The starting design is a 123-residue nanobody modelled against a STAS domain-containing protein from Geodermatophilus. Its CDR1 loop lies along a target strand, CDR2 forms salt bridges with a neighbouring helix, and CDR3 touches both.

Target sequence: MSQGTADTTTSGDPWTGADTRPQAPSFTATLDQVHGVVRTRGHLDALAADLLSGSIVALQRQGHRELTVQLRPLATIDADARRLLTDLAGRLAVDGVRLTFE

Starting nanobody: EVQLVESGGGLVKPGGSLRLSCAASGFTFFLYTMAWFRQAPGKEREFVSAINDEGRTEYADSVKGRFTISRDNAKNSLYLQMNSLRAEDTAVYYCAAVAGYYPPTSARAYSVWGQGTLVTVSS

Co-folded model of the target and the binder:
Amino acid sequence: MSQGTADTTTSGDPWTGADTRPQAPSFTATLDQVHGVVRTRGHLDALAADLLSGSIVALQRQGHRELTVQLRPLATIDADARRLLTDLAGRLAVDGVRLTFE
Amino acid sequence: EVQLVESGGGLVKPGGSLRLSCAASGFTFFLYTMAWFRQAPGKEREFVSAINDEGRTEYADSVKGRFTISRDNAKNSLYLQMNSLRAEDTAVYYCAAVAGYYPPTSARAYSVWGQGTLVTVSS
Repeated sequence: MSQGTADTTTSGDPWTGADTRPQAPSFTATLDQVHGVVRTRGHLDALAADLLSGSIVALQRQGHRELTVQLRPLATIDADARRLLTDLAGRLAVDGVRLTFE
Repeated sequence: EVQLVESGGGLVKPGGSLRLSCAASGFTFFLYTMAWFRQAPGKEREFVSAINDEGRTEYADSVKGRFTISRDNAKNSLYLQMNSLRAEDTAVYYCAAVAGYYPPTSARAYSVWGQGTLVTVSS
């Protein structure tokens, strides 16, 4: 029986990549929806980069034309994650949205 | 603050060589495509060379075989080795940066710019 209620009660950040399962290194992000900034912490593997990409696109849909990702503390990043983020930056530029990694 | 600072410009004879440097600060350098542009008096700013975050390079036809772009991610630095210089290479050279995989050749695509360094090729 695969009964499952999604459980997000263990985090104060509603979109964090971490859940209650024992698994890969944690990744978190905090969104500043007023200024179009995402502040990140943790290891950026491909899954984390995909979740981060979703957050960036959500800010874009809110009308932000300048978006910033602050990589603090200094994140380690997998090659696949790096490719996903740089590709997203290029796609956003085509849509007139400038993405900066600080 | 996001910053690009060029250096290494100067006066050089035709056929000579010069190496330009660009020091970057205030952004995550290894996620950026870096480029050199140049602007001669009375002309539009033109693309010279770019290098993406993975080290792939692009060159304007006019400089292929004479100029070499490189980067050092540990030093947050971009370089341009210019050999076999000609009078037509005389220009202010600008360092530029944009986040992304694709190395655009249009100046409008670049979001960060340096102040420029003058290269004069003259007898």

Residues are numbered sequentially along each chain, not by an antibody scheme. All structures and binding effects here are computed predictions, not measurements. Each variant is compared with the baseline, the best design so far.

## Variant 1: A99L

Q: Binder A99, in CDR3, rests against target F101. Does A99L reduce affinity?

A: Yes, predicted affinity falls sharply. The variant cannot be placed reliably on the target. Leucine is probably too bulky for the space alanine fills.

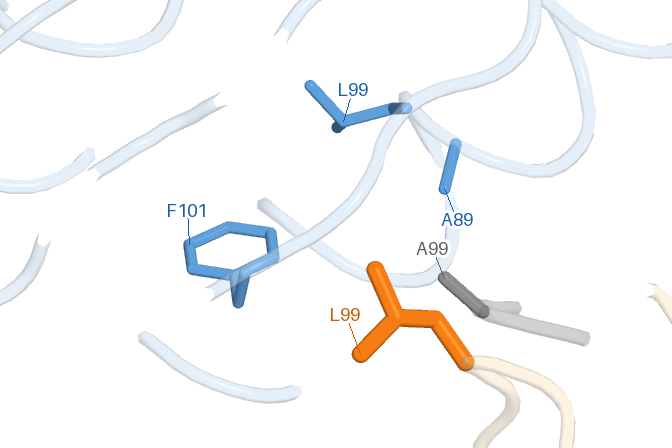
A99L, with the old side chain gray, the new one orange, and target A89, L99 and F101 blue. Here and below, any dashes link polar atoms that lie close in one sampled model; the text counts only contacts that most of the models share.

## Variant 2: Y101L

Q: Binder Y101, in CDR3, lies against target R83 and T86 and shares a backbone hydrogen bond with T86. Would Y101L strengthen the grip?

A: No, the modelled grip weakens, and the pose is uncertain. Leucine may cover the helix less well than a flat aromatic ring.

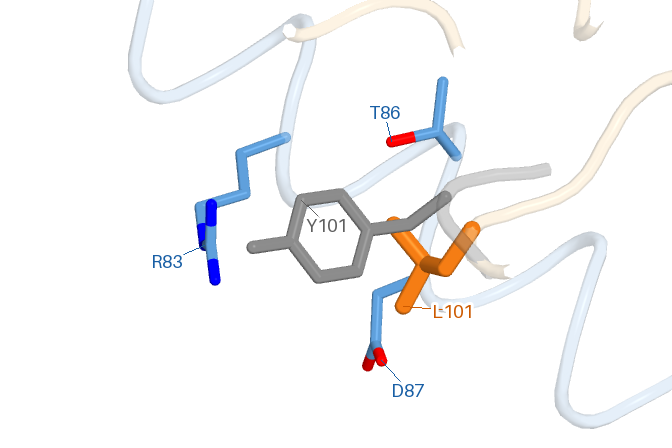
Y101L beside target R83, T86 and D87.

## Variant 3: D53W

Q: Binder D53, in CDR2, holds target R82 through a salt bridge and a backbone hydrogen bond. What is the expected outcome of D53W?

A: Probably diminished binding. No dependable pose emerges, but tryptophan adds bulk and removes the charge that pairs with arginine, and either could hurt.

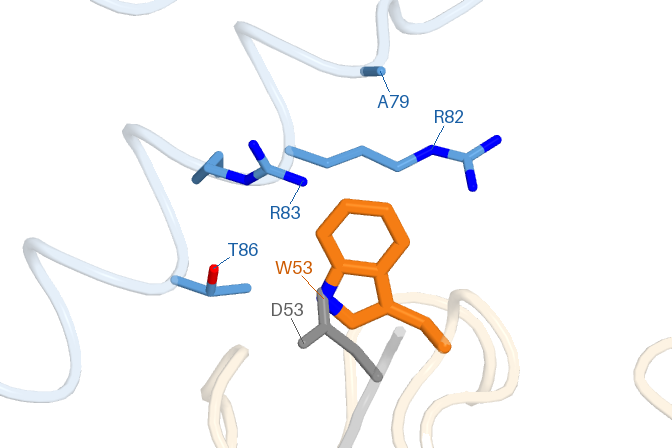
D53W near target A79, R82, R83 and T86.

## Variant 4: D53A

Q: Does D53A, which replaces the same partner of target R82 with a small residue, reduce affinity?

A: Yes, computed affinity drops, again with an unresolved pose. Since small and large replacements both lose ground, the missing charge is the likelier cause.

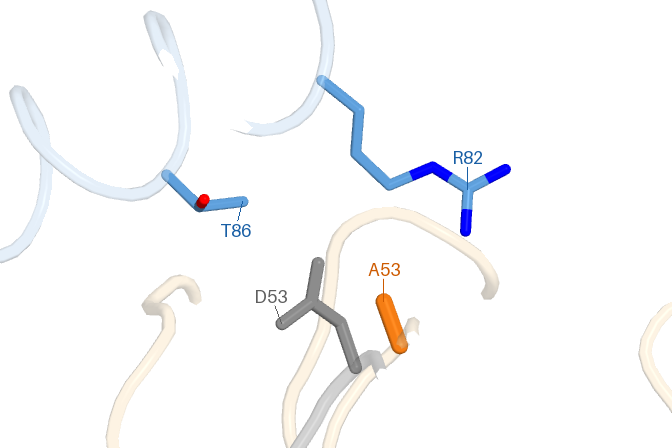
D53A with target R82 and T86.

## Variant 5: Y101V

Q: Would Y101V, exchanging the ring on target R83 and T86 for a short branched side chain, tighten the hold?

A: No, the predicted hold loosens. The new contacts are uncertain, but as with leucine, hydrophobicity alone seems insufficient to replace tyrosine.

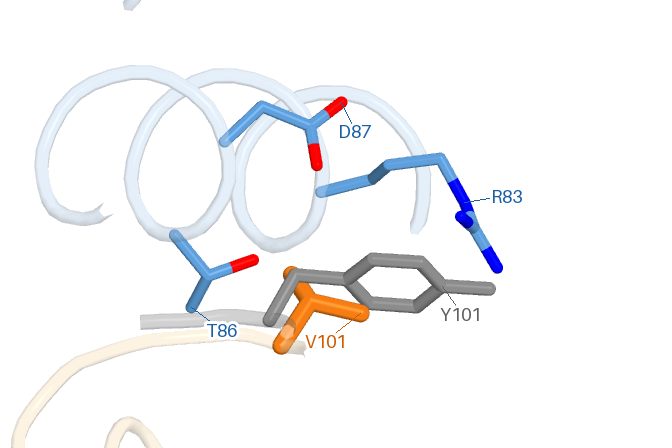
Y101V beside target R83, T86 and D87.

## Variant 6: G100E

Q: Binder G100, in CDR3, just brushes target T86, A89 and G90. What should we expect from G100E?

A: Probably much weaker binding, and the model finds no convincing placement. Glycine may let the loop approach the helix more closely than a long, charged side chain allows.

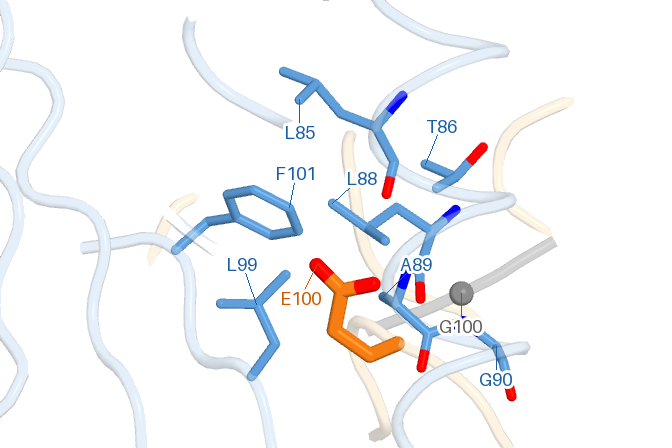
G100E laid onto the baseline pose, near target T86, A89, G90 and F101.

## Variant 7: F30V

Q: Binder F30, in CDR1, leans on target I77. Does F30V lower affinity?

A: No, it raises predicted affinity and becomes the baseline. V30 meets target R82, while binder L31 takes up the contact with target I77. Binder D53 loses its backbone hydrogen bond to R82. The smaller side chain may let CDR1 settle well enough to outweigh that loss.

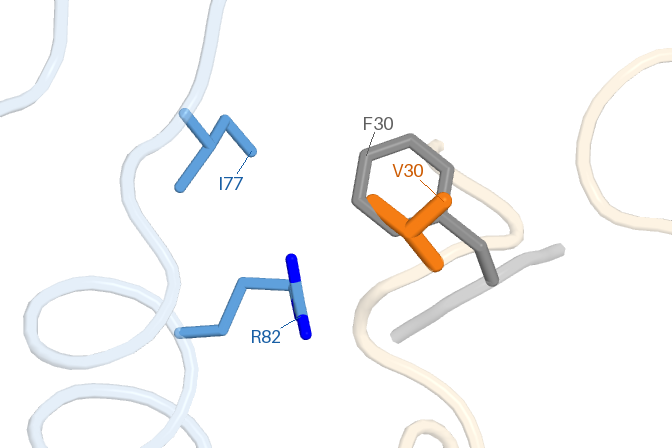
F30V with target I77 and R82.

## Variant 8: Y101L

Q: With V30 in place, binder Y101 still covers target R83 and T86. Would Y101L strengthen binding now?

A: No, predicted binding is far weaker. Leucine touches target T86 and D87 but gives up R83, and binder L31 loses target I77. This suggests that the ring's reach helps seat the wider interface.

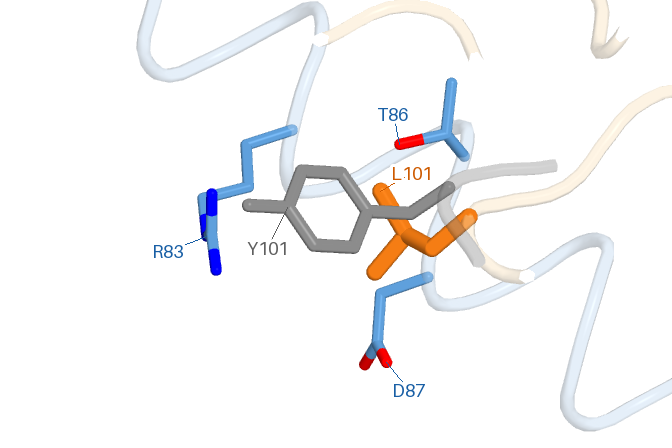
Y101L in the V30 design, beside target R83, T86 and D87.

## Variant 9: F27L

Q: Binder F27, in CDR1, only grazes target F101 and E102. What is the expected effect of F27L?

A: Probably improved binding, so F27L joins the baseline. Leucine grazes the same residues, leaving the gain unexplained by direct contacts. It may support the loop's shape better.

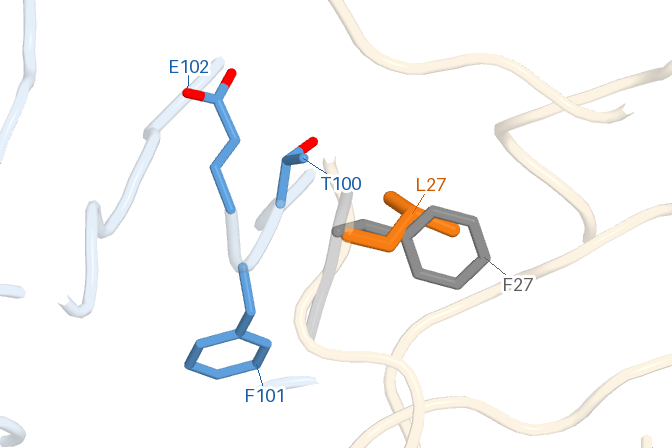
F27L near target T100, F101 and E102.

## Variant 10: P103I

Q: Binder P103, in CDR3, makes no lasting contact with the target. Does P103I cost affinity?

A: No, computed affinity rises, and the mutation is kept. Isoleucine also stays off the target, but binder Y102 now rests on target G90, and the contact between binder V30 and target R82 is regained. Replacing the rigid proline may let CDR3 adjust its fit.

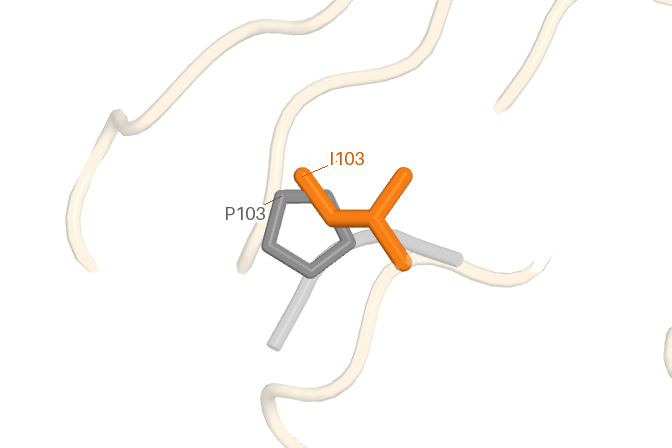
P103I, with no target residue close enough to draw.

## Variant 11: S111T

Q: Binder S111, in CDR3, sits against target R98. Would S111T improve the grip?

A: No, modelled binding stays roughly where it was, and serine remains. Threonine touches the same arginine, so its extra methyl group apparently adds little.

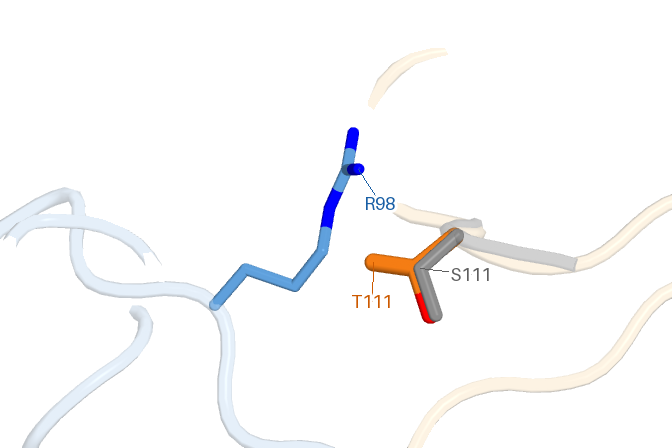
S111T beside target R98.

## Variant 12: L31D

Q: Binder L31, in CDR1, nestles among target R82, T86 and F101. What outcome is expected for L31D?

A: Probably greatly diminished binding, with no trustworthy pose. Despite the nearby arginine, aspartate likely sacrifices hydrophobic packing and buries a charge beside the target's phenylalanine.

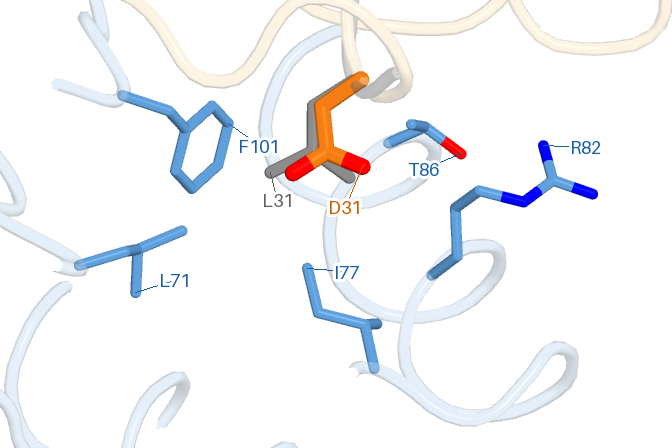
L31D laid onto the baseline pose, among target L71, I77, R82, T86 and F101.

## Variant 13: L27F

Q: Binder L27 lightly touches target F101 and E102. Does restoring phenylalanine with L27F reduce affinity?

A: Yes, predicted affinity declines, so leucine stays. The position's own contacts remain marginal, but binder V2 loses target E102 and binder V30 loses target R82. This points to an indirect influence on how the binder sits.

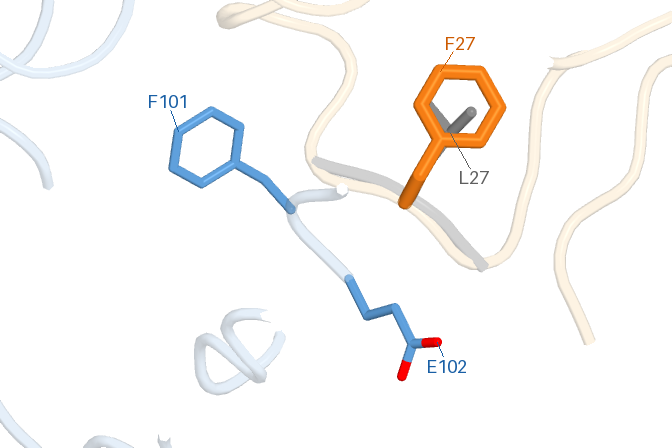
L27F near target F101 and E102.

## Variant 14: S111Y

Q: Would S111Y, putting a large ring where serine meets target R98, strengthen the hold?

A: No, the predicted hold is about the same, and the baseline stands. Tyrosine keeps R98, also touches target L99 and hydrogen-bonds to its backbone. The cost of ordering and desolvating the side chain may cancel these gains.

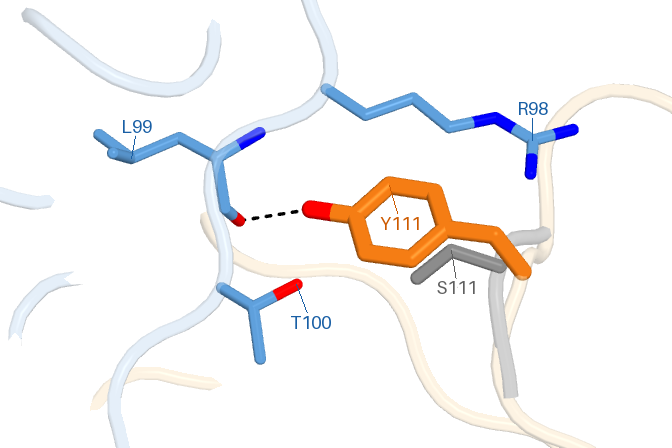
S111Y with target R98, L99 and T100.

## Variant 15: G26I

Q: Binder G26, in CDR1, skims target R72 and E102. How is G26I expected to affect binding?

A: It probably weakens it greatly, and the model settles on no clear pose. Branched isoleucine may crowd the target or resist a backbone bend that glycine adopts easily.

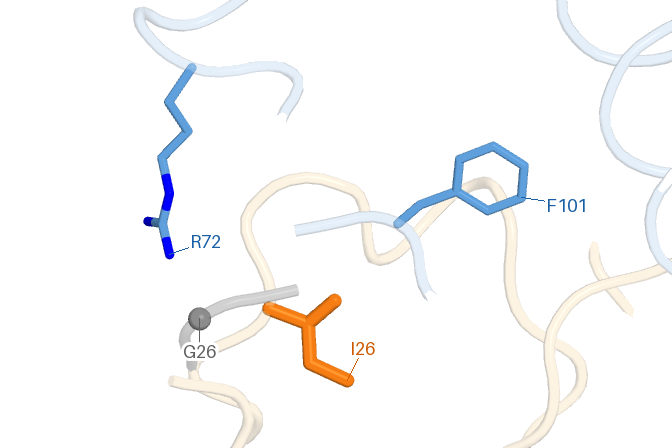
G26I laid onto the baseline pose, near target R72 and F101.

## Variant 16: G26D

Q: Does G26D, placing a negative charge where glycine skims target R72 and E102, lower affinity?

A: Yes, computed affinity falls steeply, and the placement is unreliable. Repulsion from E102 is possible, but the loss of glycine's small size or flexibility would explain the isoleucine result too.

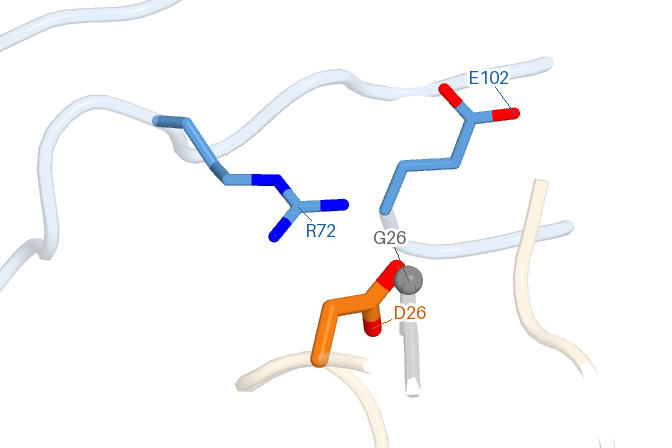
G26D laid onto the baseline pose, near target R72 and E102.

## Variant 17: G26M

Q: Would G26M, with a flexible side chain replacing the glycine beside target R72 and E102, strengthen the grip?

A: No, the modelled grip is much weaker. Methionine finds no stable contact. Binder T28 trades its backbone-to-backbone hydrogen bond with target F101 for another bond to that backbone, and loses its bond to target E102. Binder Y101 also leaves target R83. Three unlike replacements all fare badly, suggesting that glycine keeps CDR1 aligned with the strand.

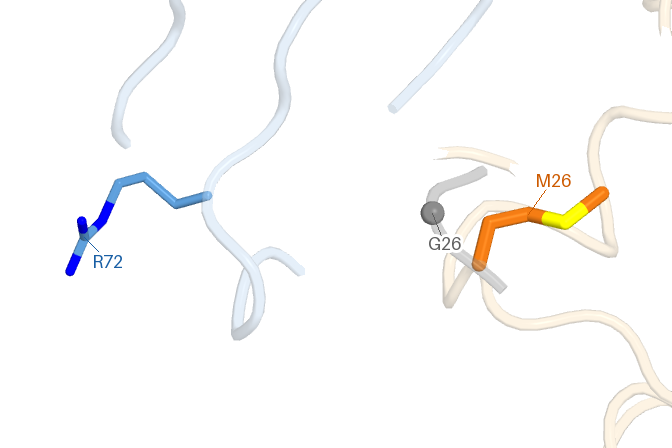
G26M beside target R72.

## The resulting design

The best design carries F27L, F30V and P103I. It is predicted to bind far better than the start, with a confidently modelled interface.

Final sequence: EVQLVESGGGLVKPGGSLRLSCAASGLTFVLYTMAWFRQAPGKEREFVSAINDEGRTEYADSVKGRFTISRDNAKNSLYLQMNSLRAEDTAVYYCAAVAGYYIPTSARAYSVWGQGTLVTVSS

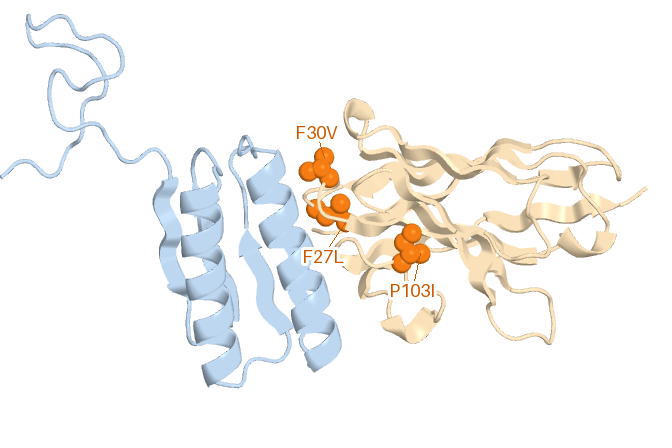
The final complex, with the target pale blue, the binder pale orange, and the side chains changed by F27L, F30V and P103I as orange spheres.

## What this target wants

The predictions favor a binder that surrounds target F101 and hydrogen-bonds to its strand. Binder T28 and Y32 supply both packing and hydrogen bonds, though neither is varied here. Beside them, binder position 31 favors hydrophobic leucine over aspartate, and position 99 favors small alanine over leucine.

On the helix, acidic binder residues D53 and the untested E54 pair with target R82 and R83. Binder Y101 spreads its ring across target R83, T86 and D87 and hydrogen-bonds to D87. Around these anchors, the predictions prefer valine at binder position 30, leucine at 27 and isoleucine at 103, the last two probably for their effect on loop shape.

The predictions argue against adding side chains at binder G26 or G100, enlarging A99, making L31 acidic, removing the charge of D53, or swapping Y101 for an aliphatic residue. Binder position 111 accepts serine, threonine or tyrosine, but extra contacts there bring no clear predicted gain.